Biochemist: The target is protein phosphatase 1 regulatory subunit 7 from Digenea, possibly just one domain: MGNLDNLTNLTILSIQGNRLTKIDGLTSLVNLEQLYLSENGITEIEGLETLSKLQILDLAYNFISQIQNMSNLENLEEFWCNDNKISDWEQLEKLSVLKKLRTLYMERNPIYFLSTDRTKHDSNYRRKILLALPNLQQLDANLTGVGI

The starting antibody Fv is: VH: DVQLQESGPSLVKPSQTLSLTCSVTGDSISRRSWSWIRKFPGNRLEYMGYVNHLGKAFYNPSLKSRISITRDTSKNQYYLDLNSVTTEDTATYYCANLGRGYWGQGTLVTVSA VL: DIVLTQSPATLSVTPGNSVSLSCRASQSVMNLLHWYQQKSHESPRLLIKAASDLESGIPSRFSGSGSGTDFTLSINSVETEDFGMYFCQQSILTNRTFGGGTKLEIK

This is the structural model for those sequences.
């Protein structure tokens, strides 16, 4: 089998639990539909600009504090960002440009808790996210009822 | 000190379901991905699949119609169900966390009439 | 699916000599290629991750090299405890396939 190594045809990439601190080297993977980057040391959402076919982005269990550099992900349906460092509610508004986004995981970020204590969750967490992203069909493990 | 332990039957009849449990101590299963791998006679390893930090499972396409991997975070256990087994499914079955290099000791399952 | 082809299938070596084991992927796996050792009646043990990163506790006589489709595990001055099976594995896809293995045996 002497086929060229054609990474540009790759539709799924998994780099889970690999101690990455930066997202780079993905520019040529223009056909990716699923990207799994959970359990790394990623601090910044970057290097995804060419991934316009991406449908699932898993960044769970990293150290991300800013939602940024995602506006070209026009086909993104699921964003898994639970257990990160998102502390500003304004970050959630940045996801509104993603017209196909229907599933969000955001639990156990600082915005999930009542202030810095982290011992009690904010009972308004779900309501606030659904106000910012009214087209979501799923938030964390729970359906929203939109699109039924 | 993380430990994984497989448990389940050592003998299963053809056409039945092979069901195994992996018990994990020393780490919580809720935030990591957990795999099943099997070793056939002749020293061949086959990756079977995993369950991720959200409880979503991903399978080897060759097993997709027959395999289920699930978890119970309250018991800190995850499971393998392999349906419609044949003698070709005779193997040593391992549970593992591949990223961390944790493996169970393995359990031999024989499929025989 | 990504097929990993290991060669040779069996490698006979006298202790003290150095060896190299080959793993070839059917398509690029970047550096997401890992090496395992499995001795008789033991579970696999991770030796090298990400093509070249030696795991903690693994002797420095083990090393890994390569990227893309061609990878090599090298053992400098083989010791008697090194005999057994060696497997490569890719993790670039969710189906994290293993190679067929190389048996390292005493000559």
């Amino acid at each position: 089998m002497g086929n060229l190594d054609n990474l540009t045809n790759l539709t799924i990439l998994s780099i889970q639990g690999n101690r990455l601190t930066k997202i780079d080297g993905l520019t040529s993977l223009v056909n990716l539909e699923q990207l799994y980057l959970s359990e790394n040391g990623i601090t910044e959402i970057e290097g995804l600009e060419t991934l316009s076919k991406l449908q699932i982005l898993d960044l769970a269990y990293n150290f991300i504090s800013q939602i940024q550099n995602m506006s070209n992900l026009e086909n993104l349906e699921e964003f898994w960002c639970n257990d990160n460092k998102i502390s500003d509610w304004e970050q959630l508004e940045k996801l509104s440009v993603l017209k196909k986004l229907r599933t969000l995981y955001m639990e156990r970020n600082p915005i999930y808790f009542l202030s810095t204590d982290r011992t009690k969750h904010d009972s308004n967490y779900r309501r606030k996210i659904l106000l910012a992203l009214p087209n979501l069909q799923q938030l964390d493990a729970n359906l929203t009822g939109v699109g039924i | 000190d993380v430990q994984l332990q497989e448990s389940g039957p050592s003998l299963v009849k053809p056409s039945q379901t092979l069901s195994l449990t992996c018990s994990v101590t020393g780490d919580s299963i809720s935030r990591r991905s957990w795999s099943w791998i099997r070793k056939f006679p002749g020293n061949r390893l086959e990756y079977m699949g995993y369950v991720n930090h959200l409880g979503k499972a991903f399978y080897n396409p060759s097993l997709k119609s027959r395999i289920s991997i699930t978890r119970d975070t309250s018991k800190n256990q995850y499971y393998l169900d392999l349906n419609s087994v044949t003698t070709e499914d005779t193997a040593t079955y391992y549970c593992a966390n591949l990223g961390r290099g944790y493996w169970g000791q393995g359990t031999l399952v024989t499929v025989s009439a | 699916d990504i097929v990993l082809t290991q060669s040779p299938a069996t490698l006979s070596v006298t202790p003290g000599n150095s060896v190299s084991l080959s793993c070839r992927a059917s398509q690029s796996v970047m550096n997401l290629l890992h090496w395992y050792q499995q001795k008789s009646h033991e579970s696999p043990r991770l030796l090298i991750k990400a093509a070249s990163d030696l795991e903690s506790g693994i002797p420095s006589r083990f090393s890994g090299s390569g990227s893309g489709t061609d990878f090599t595990l090298s053992i400098n001055s083989v010791e008697t405890e090194d005999f057994g099976m060696y497997f490569c594995q890719q993790s670039i896809l969710t189906n994290r396939t293993f190679g067929g293995g190389t048996k390292l045996e005493i000559k």

Where do they meet?

Structural biologist: VH contacts target E39, A60, Y61, Y36, W80 and Y105, while VL meets the target's L13 to Q16 stretch. Numbering is sequential along each chain, and binder residues carry VH or VL. All structures and binding effects here are computed, not measured.

Biochemist: Would VL I92M bind better or worse than the starting baseline?

Structural biologist: Far worse, by prediction. In CDR-L3, VL I92 packs against target L13 and makes a backbone-to-backbone hydrogen bond with S14. Methionine leaves no reliable pose, perhaps because a flexible chain braces that backbone less well.

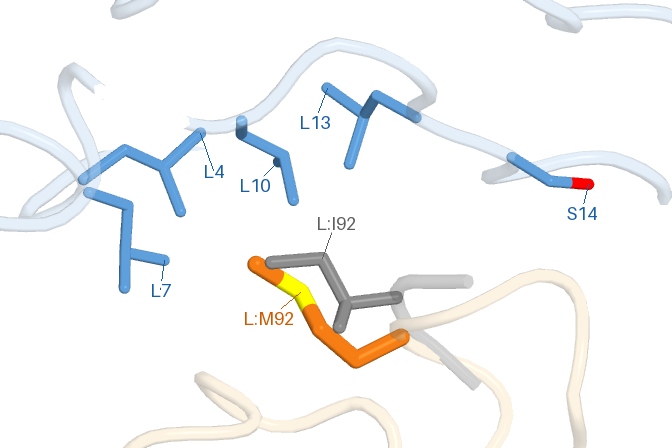
VL I92M near target L13 and S14, with the old side chain gray, the new orange and the target blue. Throughout, dashed lines are the polar contacts of just the one model drawn; the text follows the consensus of the predictions, so the two can differ.

Biochemist: Your verdict on VL S28G, L32S and K49W together: tighter, looser or the same?

Structural biologist: Much looser, as modelled. In CDR-L1, VL G28 loses a glancing contact with target L7, and VL S32 only grazes I15, where leucine packed. Framework VL W49 newly reaches target N18 and R19, but the pose shifts. Despite new hydrogen bonds, VL I92 loses its backbone bond, and packing on target Y36 and W80 thins.

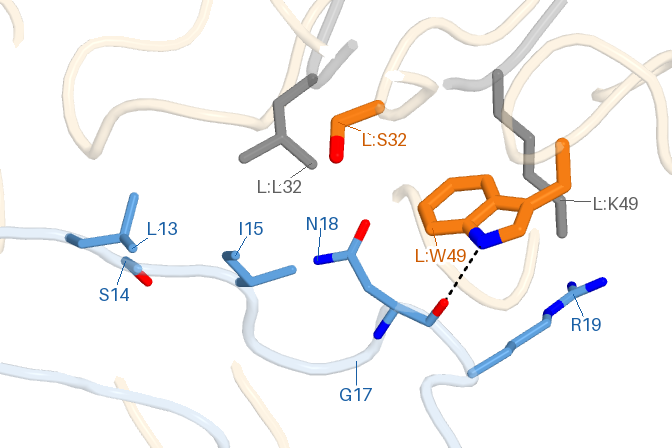
VL K49W and L32S near target I15, N18 and R19.

Biochemist: Is binding worse or better with VH H53Q?

Structural biologist: Predicted to be much worse. This CDR-H2 histidine rests against target A60 and Y61. Glutamine stays polar but gives no dependable placement, so the flat ring may matter.

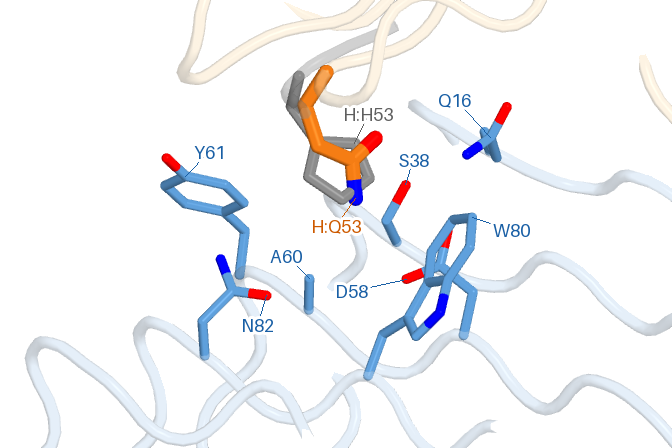
VH H53Q near target D58, A60 and Y61.

Biochemist: Is VH S33W with VL Q27D affinity-enhancing, reducing or neutral?

Structural biologist: Strongly affinity-reducing in the model, with no trustworthy pose. VH S33 in CDR-H1 brushes target Q16 and E39, and VL Q27 in CDR-L1 brushes L10. Tryptophan may crowd the site, but the replacements can't be separated.

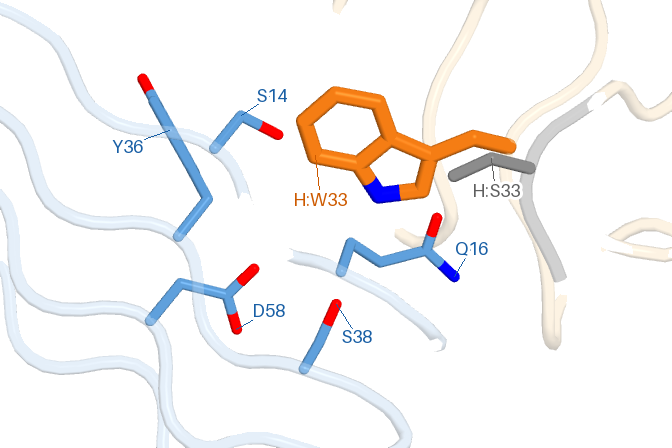
VH S33W near target Q16, Y36 and S38.

Biochemist: Do you estimate that VL Q27H strengthens, weakens or preserves binding?

Structural biologist: Weakens it greatly, by this estimate. The docking becomes uncertain, which glutamine's light touch on target L10 doesn't explain.

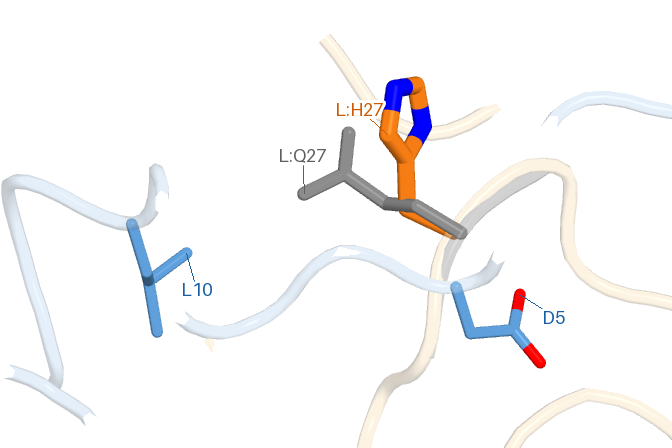
VL Q27H laid onto the earlier design's pose, near target D5 and L10.

Biochemist: Suppose I order VL Q27F. Better or worse than the baseline?

Structural biologist: Expected binding drops sharply. Phenylalanine might seem suited to target L10, yet no convincing pose emerges. Possibly this position favors a long, flexible, neutral side chain.

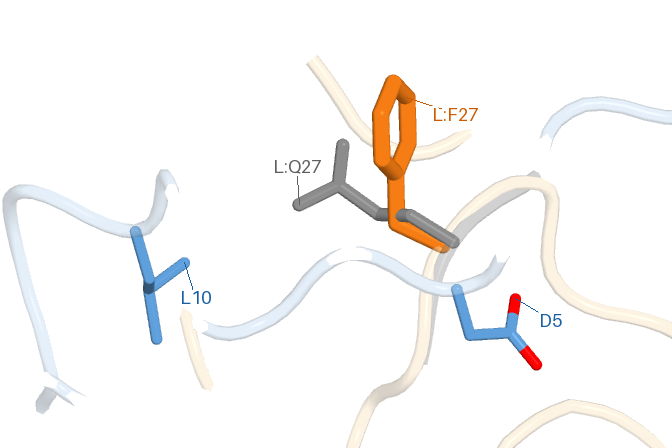
VL Q27F laid onto the earlier design's pose, near target D5 and L10.

Biochemist: Tighter or looser with VH L54E?

Structural biologist: Far looser, the prediction says, with no settled pose. This CDR-H2 leucine lies against target W80 and Y105, and burying a carboxylate against those rings would probably be costly.

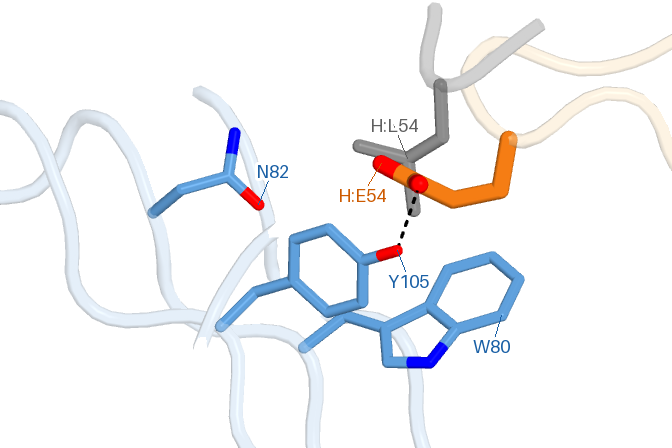
VH L54E near target W80 and Y105.

Biochemist: Is VH L54F plus VL T94S worse or better?

Structural biologist: Much worse, as computed, and the placement is unreliable. Phenylalanine adds bulk beside target W80 and Y105, while serine removes a methyl where CDR-L3 packs on target Y36. Either could be responsible.

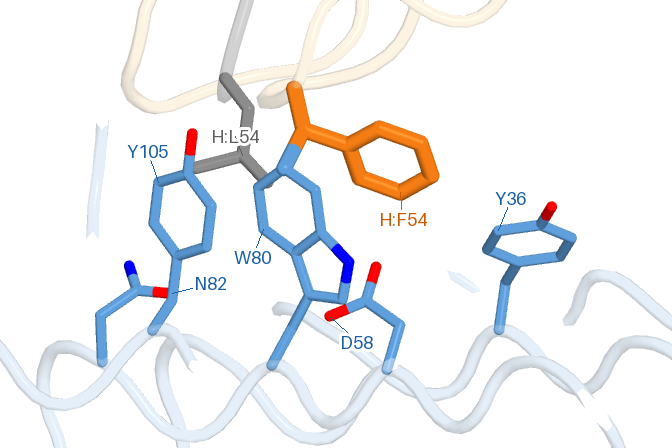
VH L54F near target W80 and Y105.

Biochemist: How would you categorise VH R31I, L54V and F58T together?

Structural biologist: Heavily affinity-reducing, by prediction, without a credible pose. All three shorten side chains that lie on target aromatics: VH R31 in CDR-H1 on Y61, VH L54 on W80 and Y105, and VH F58 in CDR-H2 on Y36. Lost packing is a plausible cause.

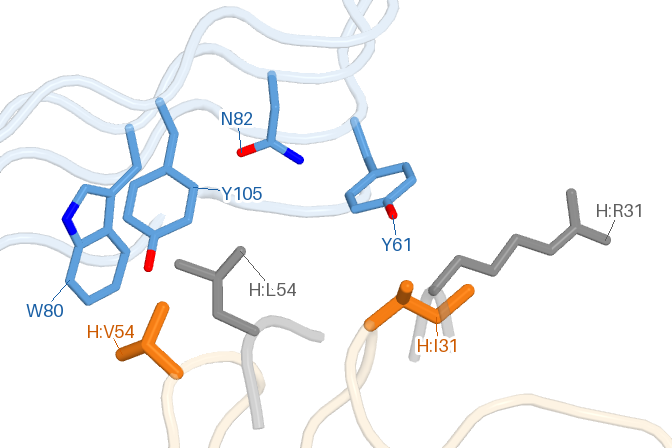
VH L54V and R31I near target Y61, W80 and Y105.

Biochemist: Does VH S30Y with H53V strengthen or weaken binding?

Structural biologist: Weakens it severely, by this estimate, leaving the docking unresolved. Tyrosine adds bulk where CDR-H1 skims target Y61, and valine removes the ring against target A60 and Y61. Both could disturb that patch.

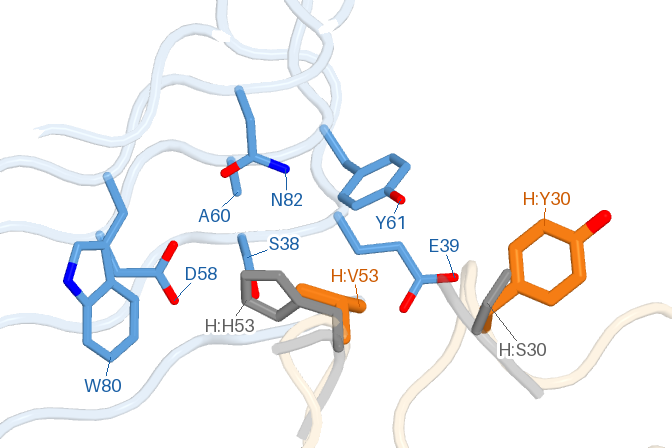
VH H53V and S30Y near target A60 and Y61.

Biochemist: Would VL S28N with R96Y beat the baseline or trail it?

Structural biologist: It is predicted to trail far behind, with no firm pose. VL S28 only skirts target L7, but VL R96 in CDR-L3 hydrogen-bonds to target S14 and Q16. A rigid, uncharged tyrosine may suit those partners poorly, though it isn't tried alone.

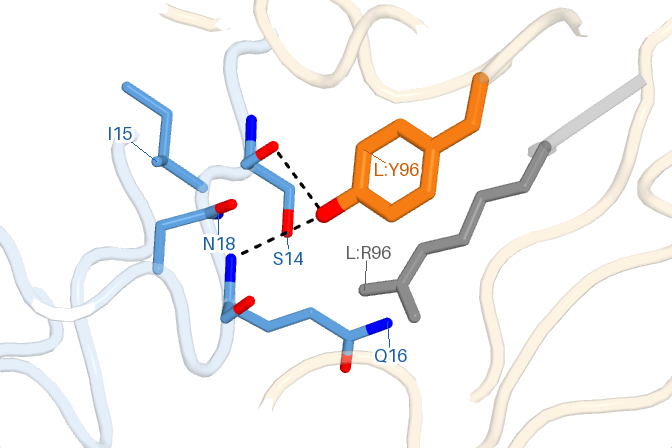
VL R96Y near target S14 and Q16.

Biochemist: Your verdict on VH H53Y with L54K?

Structural biologist: Much looser in the model, which can't place it reliably. Tyrosine enlarges the ring beside target A60 and Y61, and lysine brings charge to target W80 and Y105. Neither can be blamed individually.

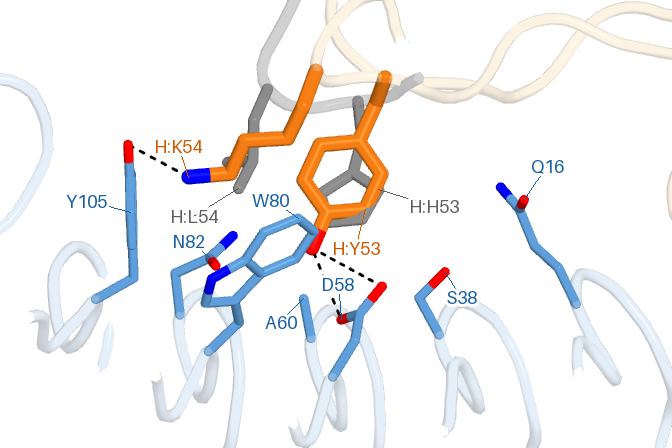
VH H53Y and L54K near target A60, W80 and Y105.

Biochemist: Worse or better with VH L54I?

Structural biologist: Better, by prediction. Isoleucine keeps the packing on target W80 and Y105, and VH R100 gains a salt bridge to target E39. The same nonpolar volume, branched differently, may seat the loop better. This becomes the baseline.

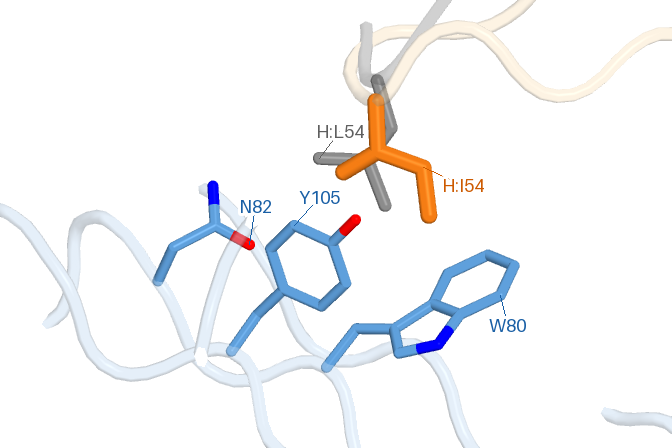
VH L54I near target W80 and Y105.

Biochemist: Which category fits VL L32I, D53N and R96K together?

Structural biologist: Affinity-enhancing, as modelled. VL I32 still packs on target I15, and VL position 53 in CDR-L2 has no steady contact before or after. VL K96 bonds to the backbone of target S14 and no longer to Q16, while VH Y50 gains hydrogen bonds to both, perhaps using room arginine vacates. VH K56 stops packing on target W80, as does VL T94 on Y36. Credit can't be divided, and all three replacements carry forward.

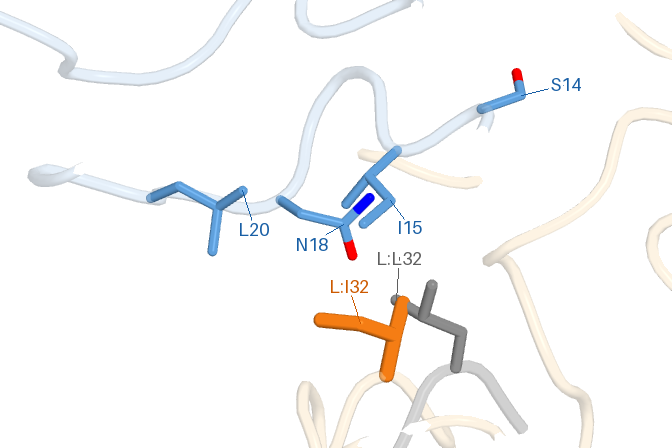
VL L32I near target I15 and N18.

Biochemist: Does VH I29V with VL S91G strengthen, weaken or preserve binding?

Structural biologist: Strengthens it, by this estimate, so both are kept. VH position 29 in CDR-H1 has no steady target contact either way. In CDR-L3, glycine still grazes target S14 and I15 but loses serine's brush with N18. These contacts don't explain the gain.

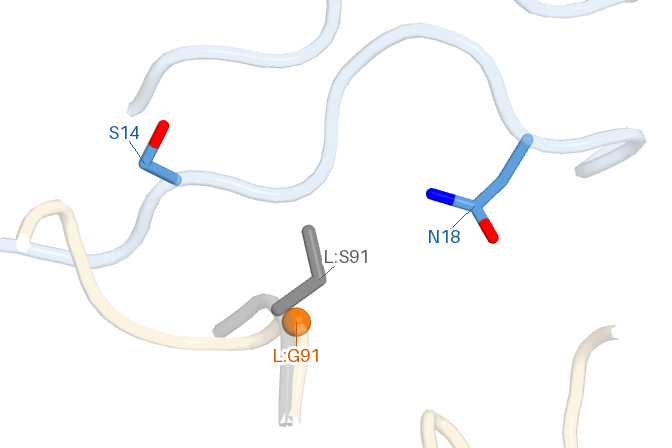
VL S91G near target S14 and N18.

Biochemist: Which design is best overall?

Structural biologist: The one from that step, predicted to bind far better than the start, with a confidently modelled interface. It carries VH I29V and L54I, plus VL L32I, D53N, S91G and R96K: VH: DVQLQESGPSLVKPSQTLSLTCSVTGDSVSRRSWSWIRKFPGNRLEYMGYVNHIGKAFYNPSLKSRISITRDTSKNQYYLDLNSVTTEDTATYYCANLGRGYWGQGTLVTVSA VL: DIVLTQSPATLSVTPGNSVSLSCRASQSVMNILHWYQQKSHESPRLLIKAASNLESGIPSRFSGSGSGTDFTLSINSVETEDFGMYFCQQGILTNKTFGGGTKLEIK

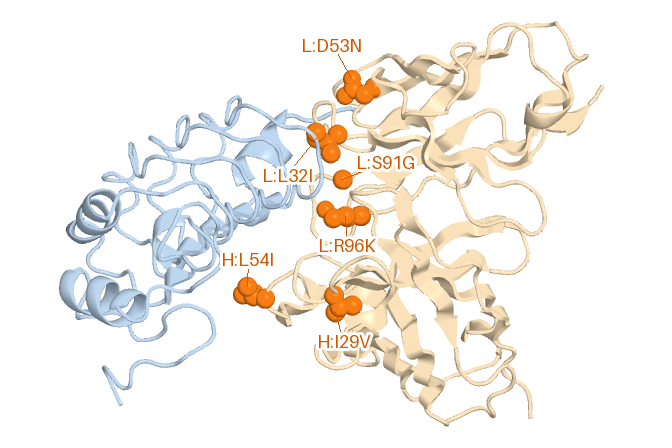
The whole final complex, target pale blue and binder pale orange, with side chains that differ from the start as orange spheres.

Biochemist: So what does this target want?

Structural biologist: The predictions favor covering its aromatics: isoleucine at VH 54 on W80 and Y105, phenylalanine at VH 58 on Y36, arginine at VH 31 on Y61, and histidine at VH 53, which packs on A60 and Y61 and hydrogen-bonds to D58. Target I15 takes branched nonpolar side chains, isoleucine at VL 32 and 92.

Target S14 and Q16 take hydrogen bonds, collectively from VH S33, VH Y50, VL K96 and the VL I92 backbone. Salt bridges pair VH R32 with target E39 and VL E55 with target R19.

The predictions argue against glutamate at VH 54, glutamine at VH 53, methionine at VL 92 and rings at VL 27, whose glutamine ends up packing on target N6. Every step introducing an aromatic ring fares badly, though most include other replacements. Modest changes in shape are favored, but even those depend on position.